# Antibody Fv variants against an ABM domain-containing protein

The target was an ABM domain-containing protein from Actinomycetes.

Target sequence: MLSKVFPIKLKDGMQARAEEIVREFAPIGPGAEEGTLSFRVYRDPAKPDYLLFVEHFADQAAYDAHTGSPAYQELIAGQFAGTILEVVEIDHELLVAI

Starting Fv, with heavy (HC) and light (LC) chains each numbered sequentially: VH: QVQLQQSDAELVKPGASVKISCKASGYNLTFLFIHWVKQKPEQGLEWIGYIRLYNGYTKYNEKFKGKATLTADKSSSTAYMQLNSLTSEDSAVYFCKMLVFDYWGQGTTLTVSS VL: DIVMTQSQKFMSTSLGNRVSVTCKASQNVGSYFAWFQQKPGQSPKTLIYSASKRYSGVPDRFTGSGSGTDFTLTINNVQSEDLAEYFCQQYYSTPYTFGGGTKLEIK

Predicted structure:
């Protein structure tokens, strides 16, 4: 299992646009992908212009299928990236889940 | 402002290789996918493949496997397409682009002539 | 490979008219579909993505419609600067493929 955590700082004033893109993306990208085990996006009420992505994929091939998908290319690479001030893609190992 | 700047036109002999560059600026490197497209006046547009600059992941049109090799230099935000064993059929304008954006490179004209 | 067919290679019209450019996919591509404009000696420019969404800065007179296999680019109130070739593309599955193009002429 491959886990990705993305703490994302948005450009000033882009929260609403960024959330709109994520809401469009989730069902047609990760929600339609068999190898995407979970896809969760969080906002922090205390941090304007912030999103946290927590994603789990079956394996590397599932992750590559996710990032290579037309939904990802169109919405994430094409639109969402323009709302981001700063992001680091972070690999994580799942320690425990219940 | 996002820009894709391609290397200059090339005139080469059959059998040679060429490496065309595409430098991206004004875009977040983590999400940068560079697609390559071949255009011949009478044969239209053909998608060659893409590379994700962040990690070097590539996807190719099967037709161009062995002909084209896509690479990237993350530190310079530059994608490269190497074309091998050139023939007159490889004479075309080659574009780099982002998939759904209005960001096309200016094109690189390749002329393969004996 | 998904074949994209633009059955009209040439179209002729007058300023102010309405024209429609069609494109048919050989299999269902959903809405993963785009229209490009290319003027002589220039790089293509994106007009429409996701079948019907105008790219930023594209005039309202350009409208994309359709889904699945049948797609239409409609140009209302044709202007002299719309003299160009128009290409469709699917990006549903690799290899991504383009239509053969439709050249719009203004008489």
């Amino acid at each position: 299992m491959l886990s990705k955590v993305f703490p994302i700082k948005l450009k000033d004033g882009m929260q609403a646009r960024a959330e709109e893109i994520v809401r469009e993306f989730a069902p047609i990208g990760p929600g339609a992908e068999e190898g995407t085990l979970s896809f969760r996006v969080y906002r922090d009420p205390a941090k304007p212009d912030y999103l946290l992505f927590v994603e789990h994929f079956a394996d590397q091939a599932a992750y590559d299928a996710h990032t290579g998908s037309p939904a990802y290319q169109e919405l994430i690479a094409g639109q969402f990236a323009g709302t981001i001030l700063e992001v680091v893609e972070i690999d994580h190992e799942l320690l425990v889940a219940i | 402002q996002v820009q894709l700047q391609q290397s200059d036109a090339e005139l080469v002999k059959p059998g040679a290789s060429v490496k065309i560059s595409c430098k991206a600026s004004g875009y977040n490197l983590t999400f940068l996918f560079i697609h390559w497209v071949k255009q011949k006046p009478e044969q239209g547009l053909e998608w060659i493949g893409y590379i994700r600059l962040y990690n070097g992941y590539t996807k190719y049109n099967e037709k161009f496997k062995g002909k084209a090799t896509l690479t990237a230099d993350k530190s310079s935000s530059t994608a490269y397409m190497q074309l091998n064993s050139l023939t007159s059929e490889d004479s075309a304008v080659y574009f780099c682009k982002m998939l759904v954006f209005d960001y096309w490179g200016q094109g690189t004209t390749l002329t393969v002539s004996s | 490979d998904i074949v994209m067919t633009q059955s009209q290679k040439f179209m002729s019209t007058s300023l102010g008219n309405r024209v429609s450019v069609t494109c048919k996919a050989s299999q269902n591509v959903g809405s993963y579909f785009a229209w490009f404009q290319q003027k002589p000696g220039q790089s293509p420019k994106t007009l429409i993505y996701s079948a019907s969404k105008r790219y930023s800065g594209v005039p309202d007179r350009f409208t994309g419609s359709g889904s699945g296999t049948d797609f239409t680019l409609t140009i209302n109130n044709v202007q002299s600067e719309d003299l160009a070739e128009y290409f469709c593309q699917q990006y549903y599955s690799t290899p991504y493929t383009f239509g053969g193009g439709t050249k719009l002429e203004i008489k």

All structures and binding effects described here were predicted by computer, and none was measured.

## 1. LC Y32V

Carrying LC Y32V, the Fv was probably a far weaker binder than the incumbent, the best design so far and at this point the starting Fv. In CDR-L1, Tyr32 had rested against target Pro70 and Ala71. The variant could not be placed reliably, but a short, branched valine plausibly fell short of the helix surface that the ring had covered.

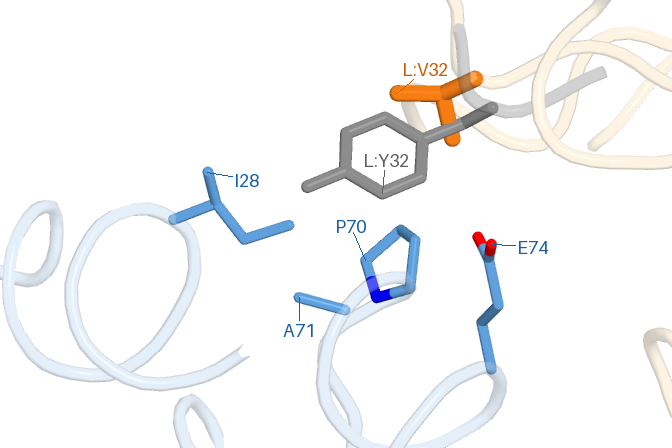
LC Y32V near target Pro70 and Ala71, with the old side chain in gray, the new one in orange and target residues in blue. Dashes in these pictures mark polar contacts in a single prediction; the text follows the consensus of the predictions, so the two can differ.

## 2. LC Y32H

The affinity of the LC Y32H variant was estimated to be far below the incumbent's. Histidine kept an aromatic ring, though a smaller and more polar one, and its binding geometry was uncertain. Aromaticity alone was apparently not enough to replace tyrosine against the nonpolar target residues Pro70 and Ala71.

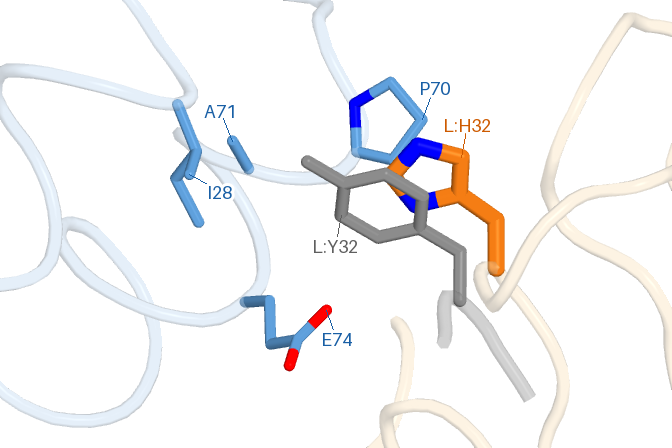
LC Y32H beside target Ile28, Pro70, Ala71 and Glu74.

## 3. HC F31Q

Variant HC F31Q gave a large loss in predicted affinity. Phe31, in CDR-H1, had occupied a hydrophobic patch formed by target Tyr72, Ile76, Ala77, Ala81 and Ile84. No trustworthy complex emerged with glutamine, whose amide would be costly to bury among such side chains.

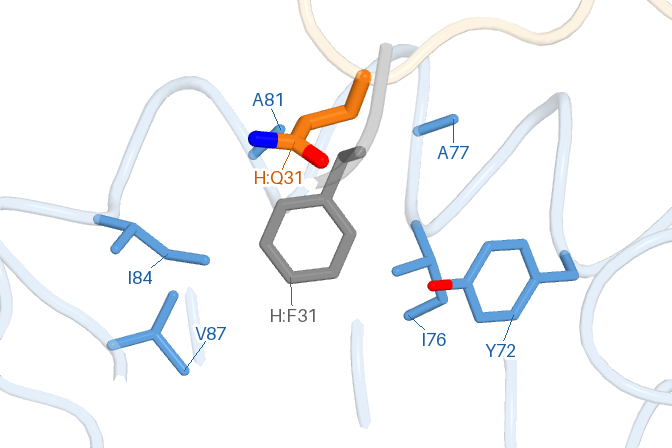
HC F31Q among target Tyr72, Ile76, Ala77, Ala81, Ile84 and Val87.

## 4. HC R52T

The complex bearing HC R52T was likely much looser than the incumbent's. Arg52, in CDR-H2, had made a hydrogen bond to target Tyr63 and a salt bridge with target Glu89. The variant's placement was unresolved, but threonine, being short and uncharged, would hardly have reproduced that pairing.

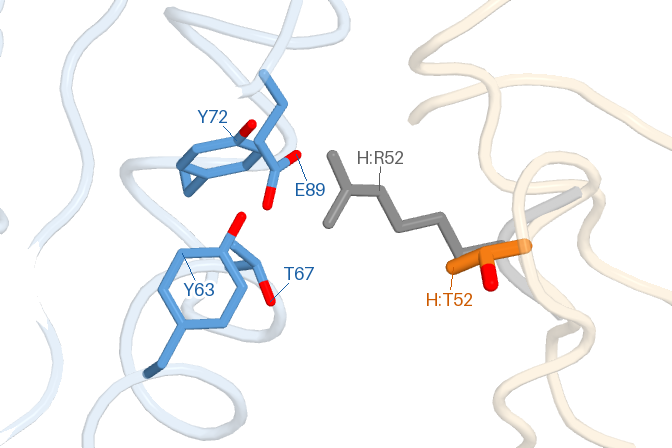
HC R52T, overlaid on the earlier design's pose, with target Tyr63, Thr67, Tyr72 and Glu89.

## 5. HC Y54R

The HC Y54R variant was predicted to bind less tightly than the incumbent. Tyr54, in CDR-H2, had lain against target Glu89. Arginine formed a salt bridge with that residue instead, and HC Arg52 picked up a hydrogen bond to target Tyr72. These contacts did not explain the decline. Possibly a second positive charge added little where Arg52 already paired with the glutamate, while the ring's packing was missed.

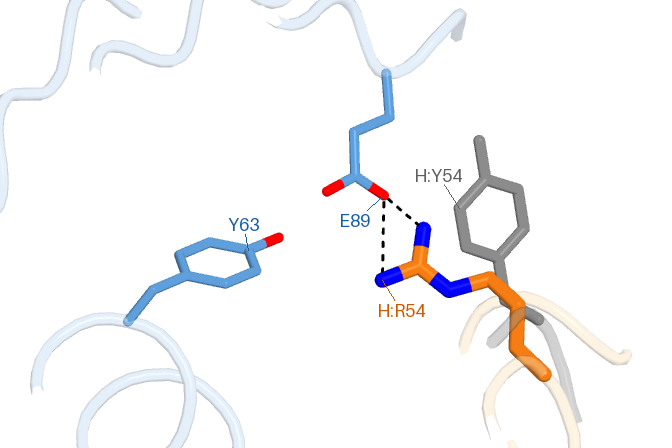
HC Y54R with target Tyr63 and Glu89.

## 6. HC Y57F

With HC Y57F, predicted binding held steady, and the incumbent stayed. Both the tyrosine and the phenylalanine at this CDR-H2 position leaned on target Asp64. The ring therefore seemed to supply the contact, with little help from the hydroxyl.

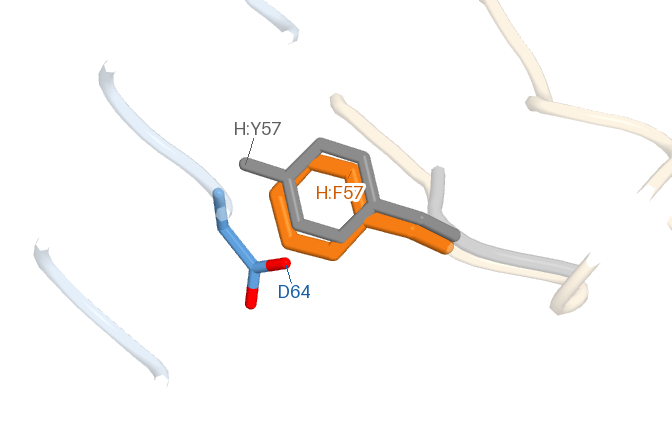
HC Y57F next to target Asp64.

## 7. HC F31A

Carrying HC F31A, the Fv probably bound far more weakly than the incumbent. The model offered no dependable arrangement of the complex. Trimming Phe31 to a methyl group presumably left the target patch around Tyr72, Ile76 and Ile84 unfilled, suggesting that a nonpolar residue also needed bulk here.

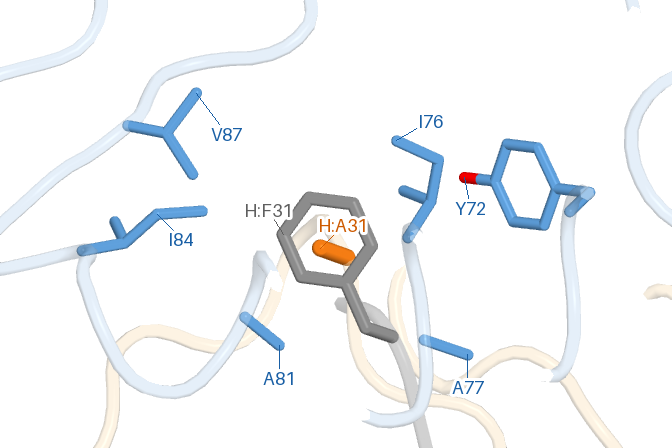
HC F31A facing target Tyr72, Ile76, Ala77, Ala81, Ile84 and Val87.

## 8. LC S50L

The LC S50L variant's estimated affinity was much lower than the incumbent's. Ser50, in CDR-L2, had been hydrogen-bonded to target Glu74, as had LC Tyr91. How the variant would sit was unclear, but leucine has no side-chain donor, and its greasy bulk may have crowded the carboxylate.

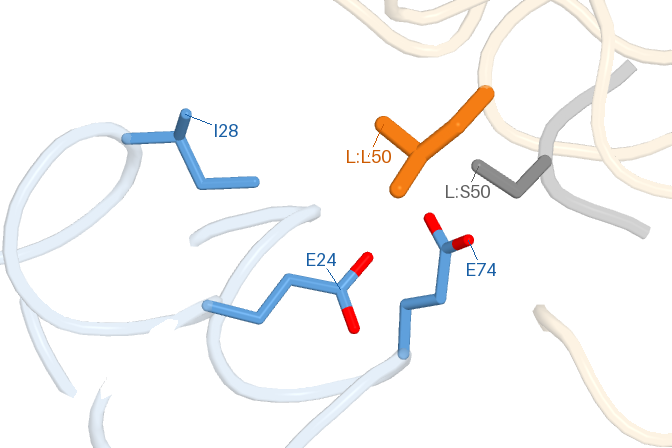
LC S50L with target Glu24, Ile28 and Glu74.

## 9. HC F101Y

Variant HC F101Y came out level with the incumbent in predicted affinity and was not adopted. Phe101, in CDR-H3, had contacted target Ala77 and Gly78, whereas tyrosine kept only the Gly78 contact. The added hydroxyl appeared to be tolerated without finding a partner.

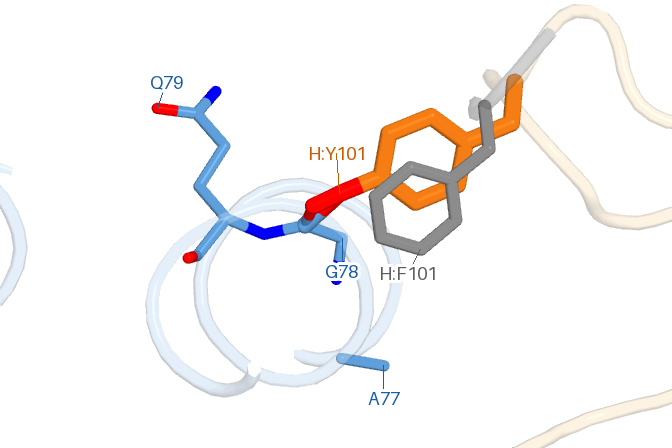
HC F101Y alongside target Ala77, Gly78 and Gln79.

## 10. LC Y32A

The complex with LC Y32A was likely far looser than with the incumbent. Alanine removed the ring that had covered target Pro70 and Ala71, and the docking was again unreliable. Together with valine and histidine, this suggested that the site needed a broad ring with tyrosine's reach.

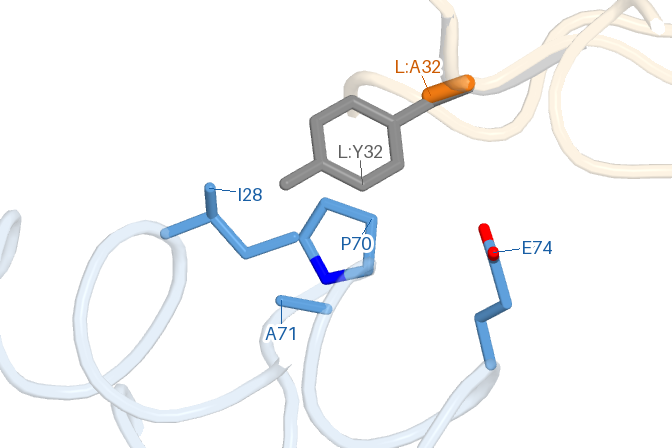
LC Y32A, superposed on the earlier design's pose, with target Ile28, Pro70, Ala71 and Glu74.

## 11. LC K53G

The LC K53G variant was expected to bind much less tightly than the incumbent. Lys53, in CDR-L2, had formed a salt bridge with target Glu24. Glycine removed the charge and may also have made the loop more flexible. With no credible model of the complex, these effects could not be separated.

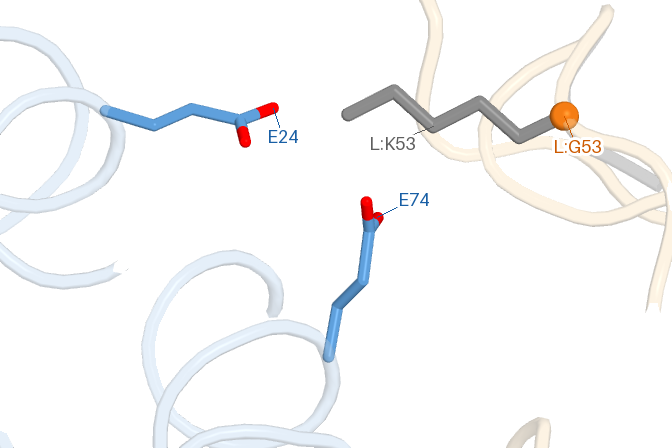
LC K53G, placed on the earlier design's pose, with target Glu24 and Glu74.

## 12. HC V100T

With HC V100T, computed binding was essentially unchanged, so the incumbent was retained. Valine and threonine have nearly the same branched shape, and each sat against target Glu74 from CDR-H3. Shape seemed to matter more than polarity at this position.

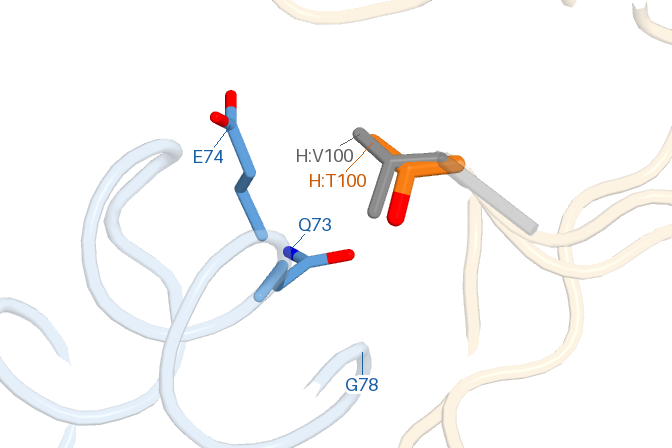
HC V100T near target Gln73, Glu74 and Gly78.

## 13. HC F31I

Carrying HC F31I, the Fv was probably a weaker binder than the incumbent, although the drop was smaller than with glutamine or alanine. Its position on the target remained uncertain. Isoleucine's hydrophobic bulk may have partly substituted for Phe31, without spanning the patch from target Tyr72 to Ile84 as the flat ring had.

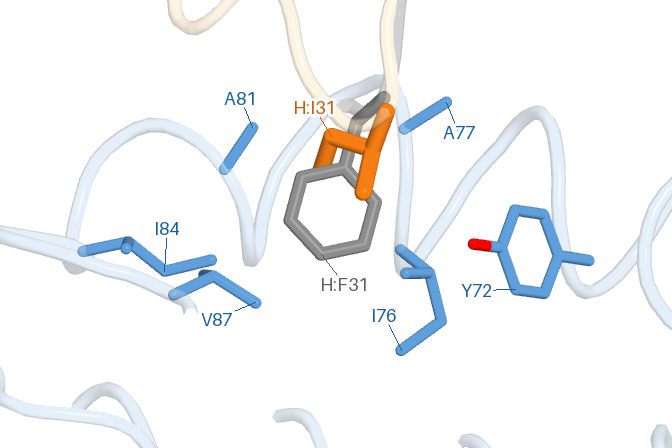
HC F31I with target Tyr72, Ile76, Ala77, Ala81, Ile84 and Val87.

## 14. HC T30V

The affinity of the HC T30V variant was estimated to be higher than the incumbent's, and it became the new incumbent. Thr30, in CDR-H1, had only grazed target Val87 and Glu89, while valine settled against Val87. Exchanging a hydroxyl for a methyl group probably suited this nonpolar strand residue. The gain came even though HC Phe31 lost contact with target Ala77 and HC Phe33 with target Thr67.

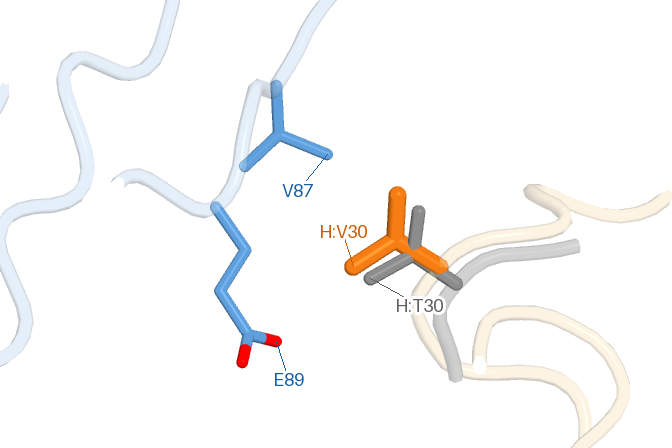
HC T30V beside target Val87 and Glu89.

## 15. HC L99N

Adding HC L99N to the T30V incumbent gave a large gain in predicted affinity, and both mutations were carried forward. Leu99, in CDR-H3, had touched target Gln73. Asparagine instead lay against target Ala77 and hydrogen-bonded to its backbone, an interaction that plausibly anchored the loop and that a leucine side chain cannot make.

The surrounding contacts shifted too. HC Phe31 reached target Phe6, HC Val100 moved from target Glu74 to Gln73, and HC Phe101 gained contact with target Glu74. The salt bridge from LC Lys53 to target Glu24 disappeared, so it was evidently dispensable in this arrangement.

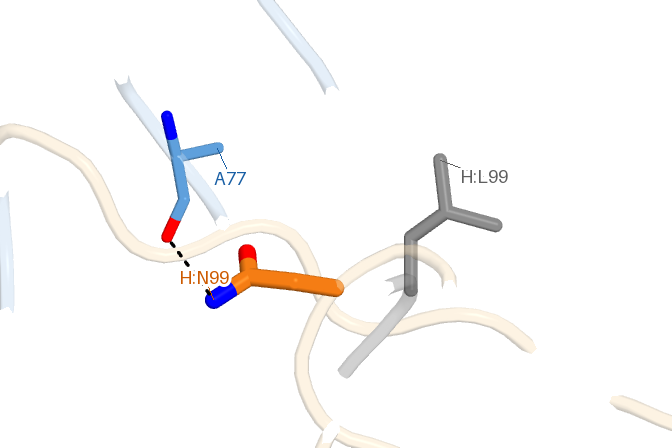
HC L99N at target Ala77, with the old binder overlaid on the new pose.

## 16. HC N99V

The complex bearing HC N99V was likely looser than that of the T30V/L99N incumbent, which was kept. Valine touched target Gly78 in place of Ala77 and lost the backbone hydrogen bond. HC Phe31 parted from target Phe6, LC Tyr32 from target Glu74, and LC Tyr92 from target Pro70. The LC Lys53 salt bridge to target Glu24 returned but did not compensate. That asparagine outperformed both leucine and valine pointed to its amide as the useful feature.

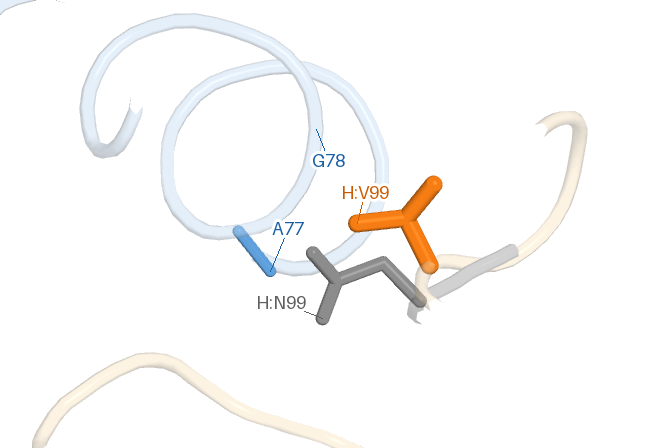
HC N99V with target Ala77 and Gly78.

## Final design and the target's preferences

The best design was HC T30V/L99N. It was predicted to bind far better than the starting Fv, with moderate confidence in the modelled interface.

Final sequence: VH: QVQLQQSDAELVKPGASVKISCKASGYNLVFLFIHWVKQKPEQGLEWIGYIRLYNGYTKYNEKFKGKATLTADKSSSTAYMQLNSLTSEDSAVYFCKMNVFDYWGQGTTLTVSS VL: DIVMTQSQKFMSTSLGNRVSVTCKASQNVGSYFAWFQQKPGQSPKTLIYSASKRYSGVPDRFTGSGSGTDFTLTINNVQSEDLAEYFCQQYYSTPYTFGGGTKLEIK

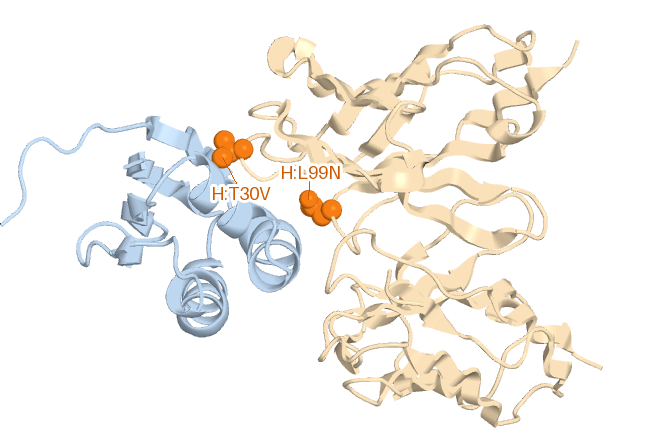
The whole final complex, with the target in pale blue, the binder in pale orange and the side chains that differ from the start as orange spheres.

The predictions favored large aromatic residues on the target's nonpolar surfaces. HC Phe31 filled the patch around target Tyr72, Ile76, Ala81 and Ile84, and LC Tyr32 covered target Pro70 and Ala71. A small hydrophobic valine at HC 30 extended the packing to target Val87.

They also favored well-placed polar groups: asparagine at HC 99 for the backbone of target Ala77, arginine at HC 52 for target Tyr63 and Glu89, and serine at LC 50 for target Glu74. Conservative exchanges at HC 57, 100 and 101 made little difference in the starting design.

The changes to avoid, by these predictions, were smaller or more polar residues at HC 31 and LC 32, a short neutral residue at HC 52, aliphatic residues at HC 99 and LC 50, and glycine at LC 53. Arginine in place of HC Tyr54 was also disfavored, despite the salt bridge it added.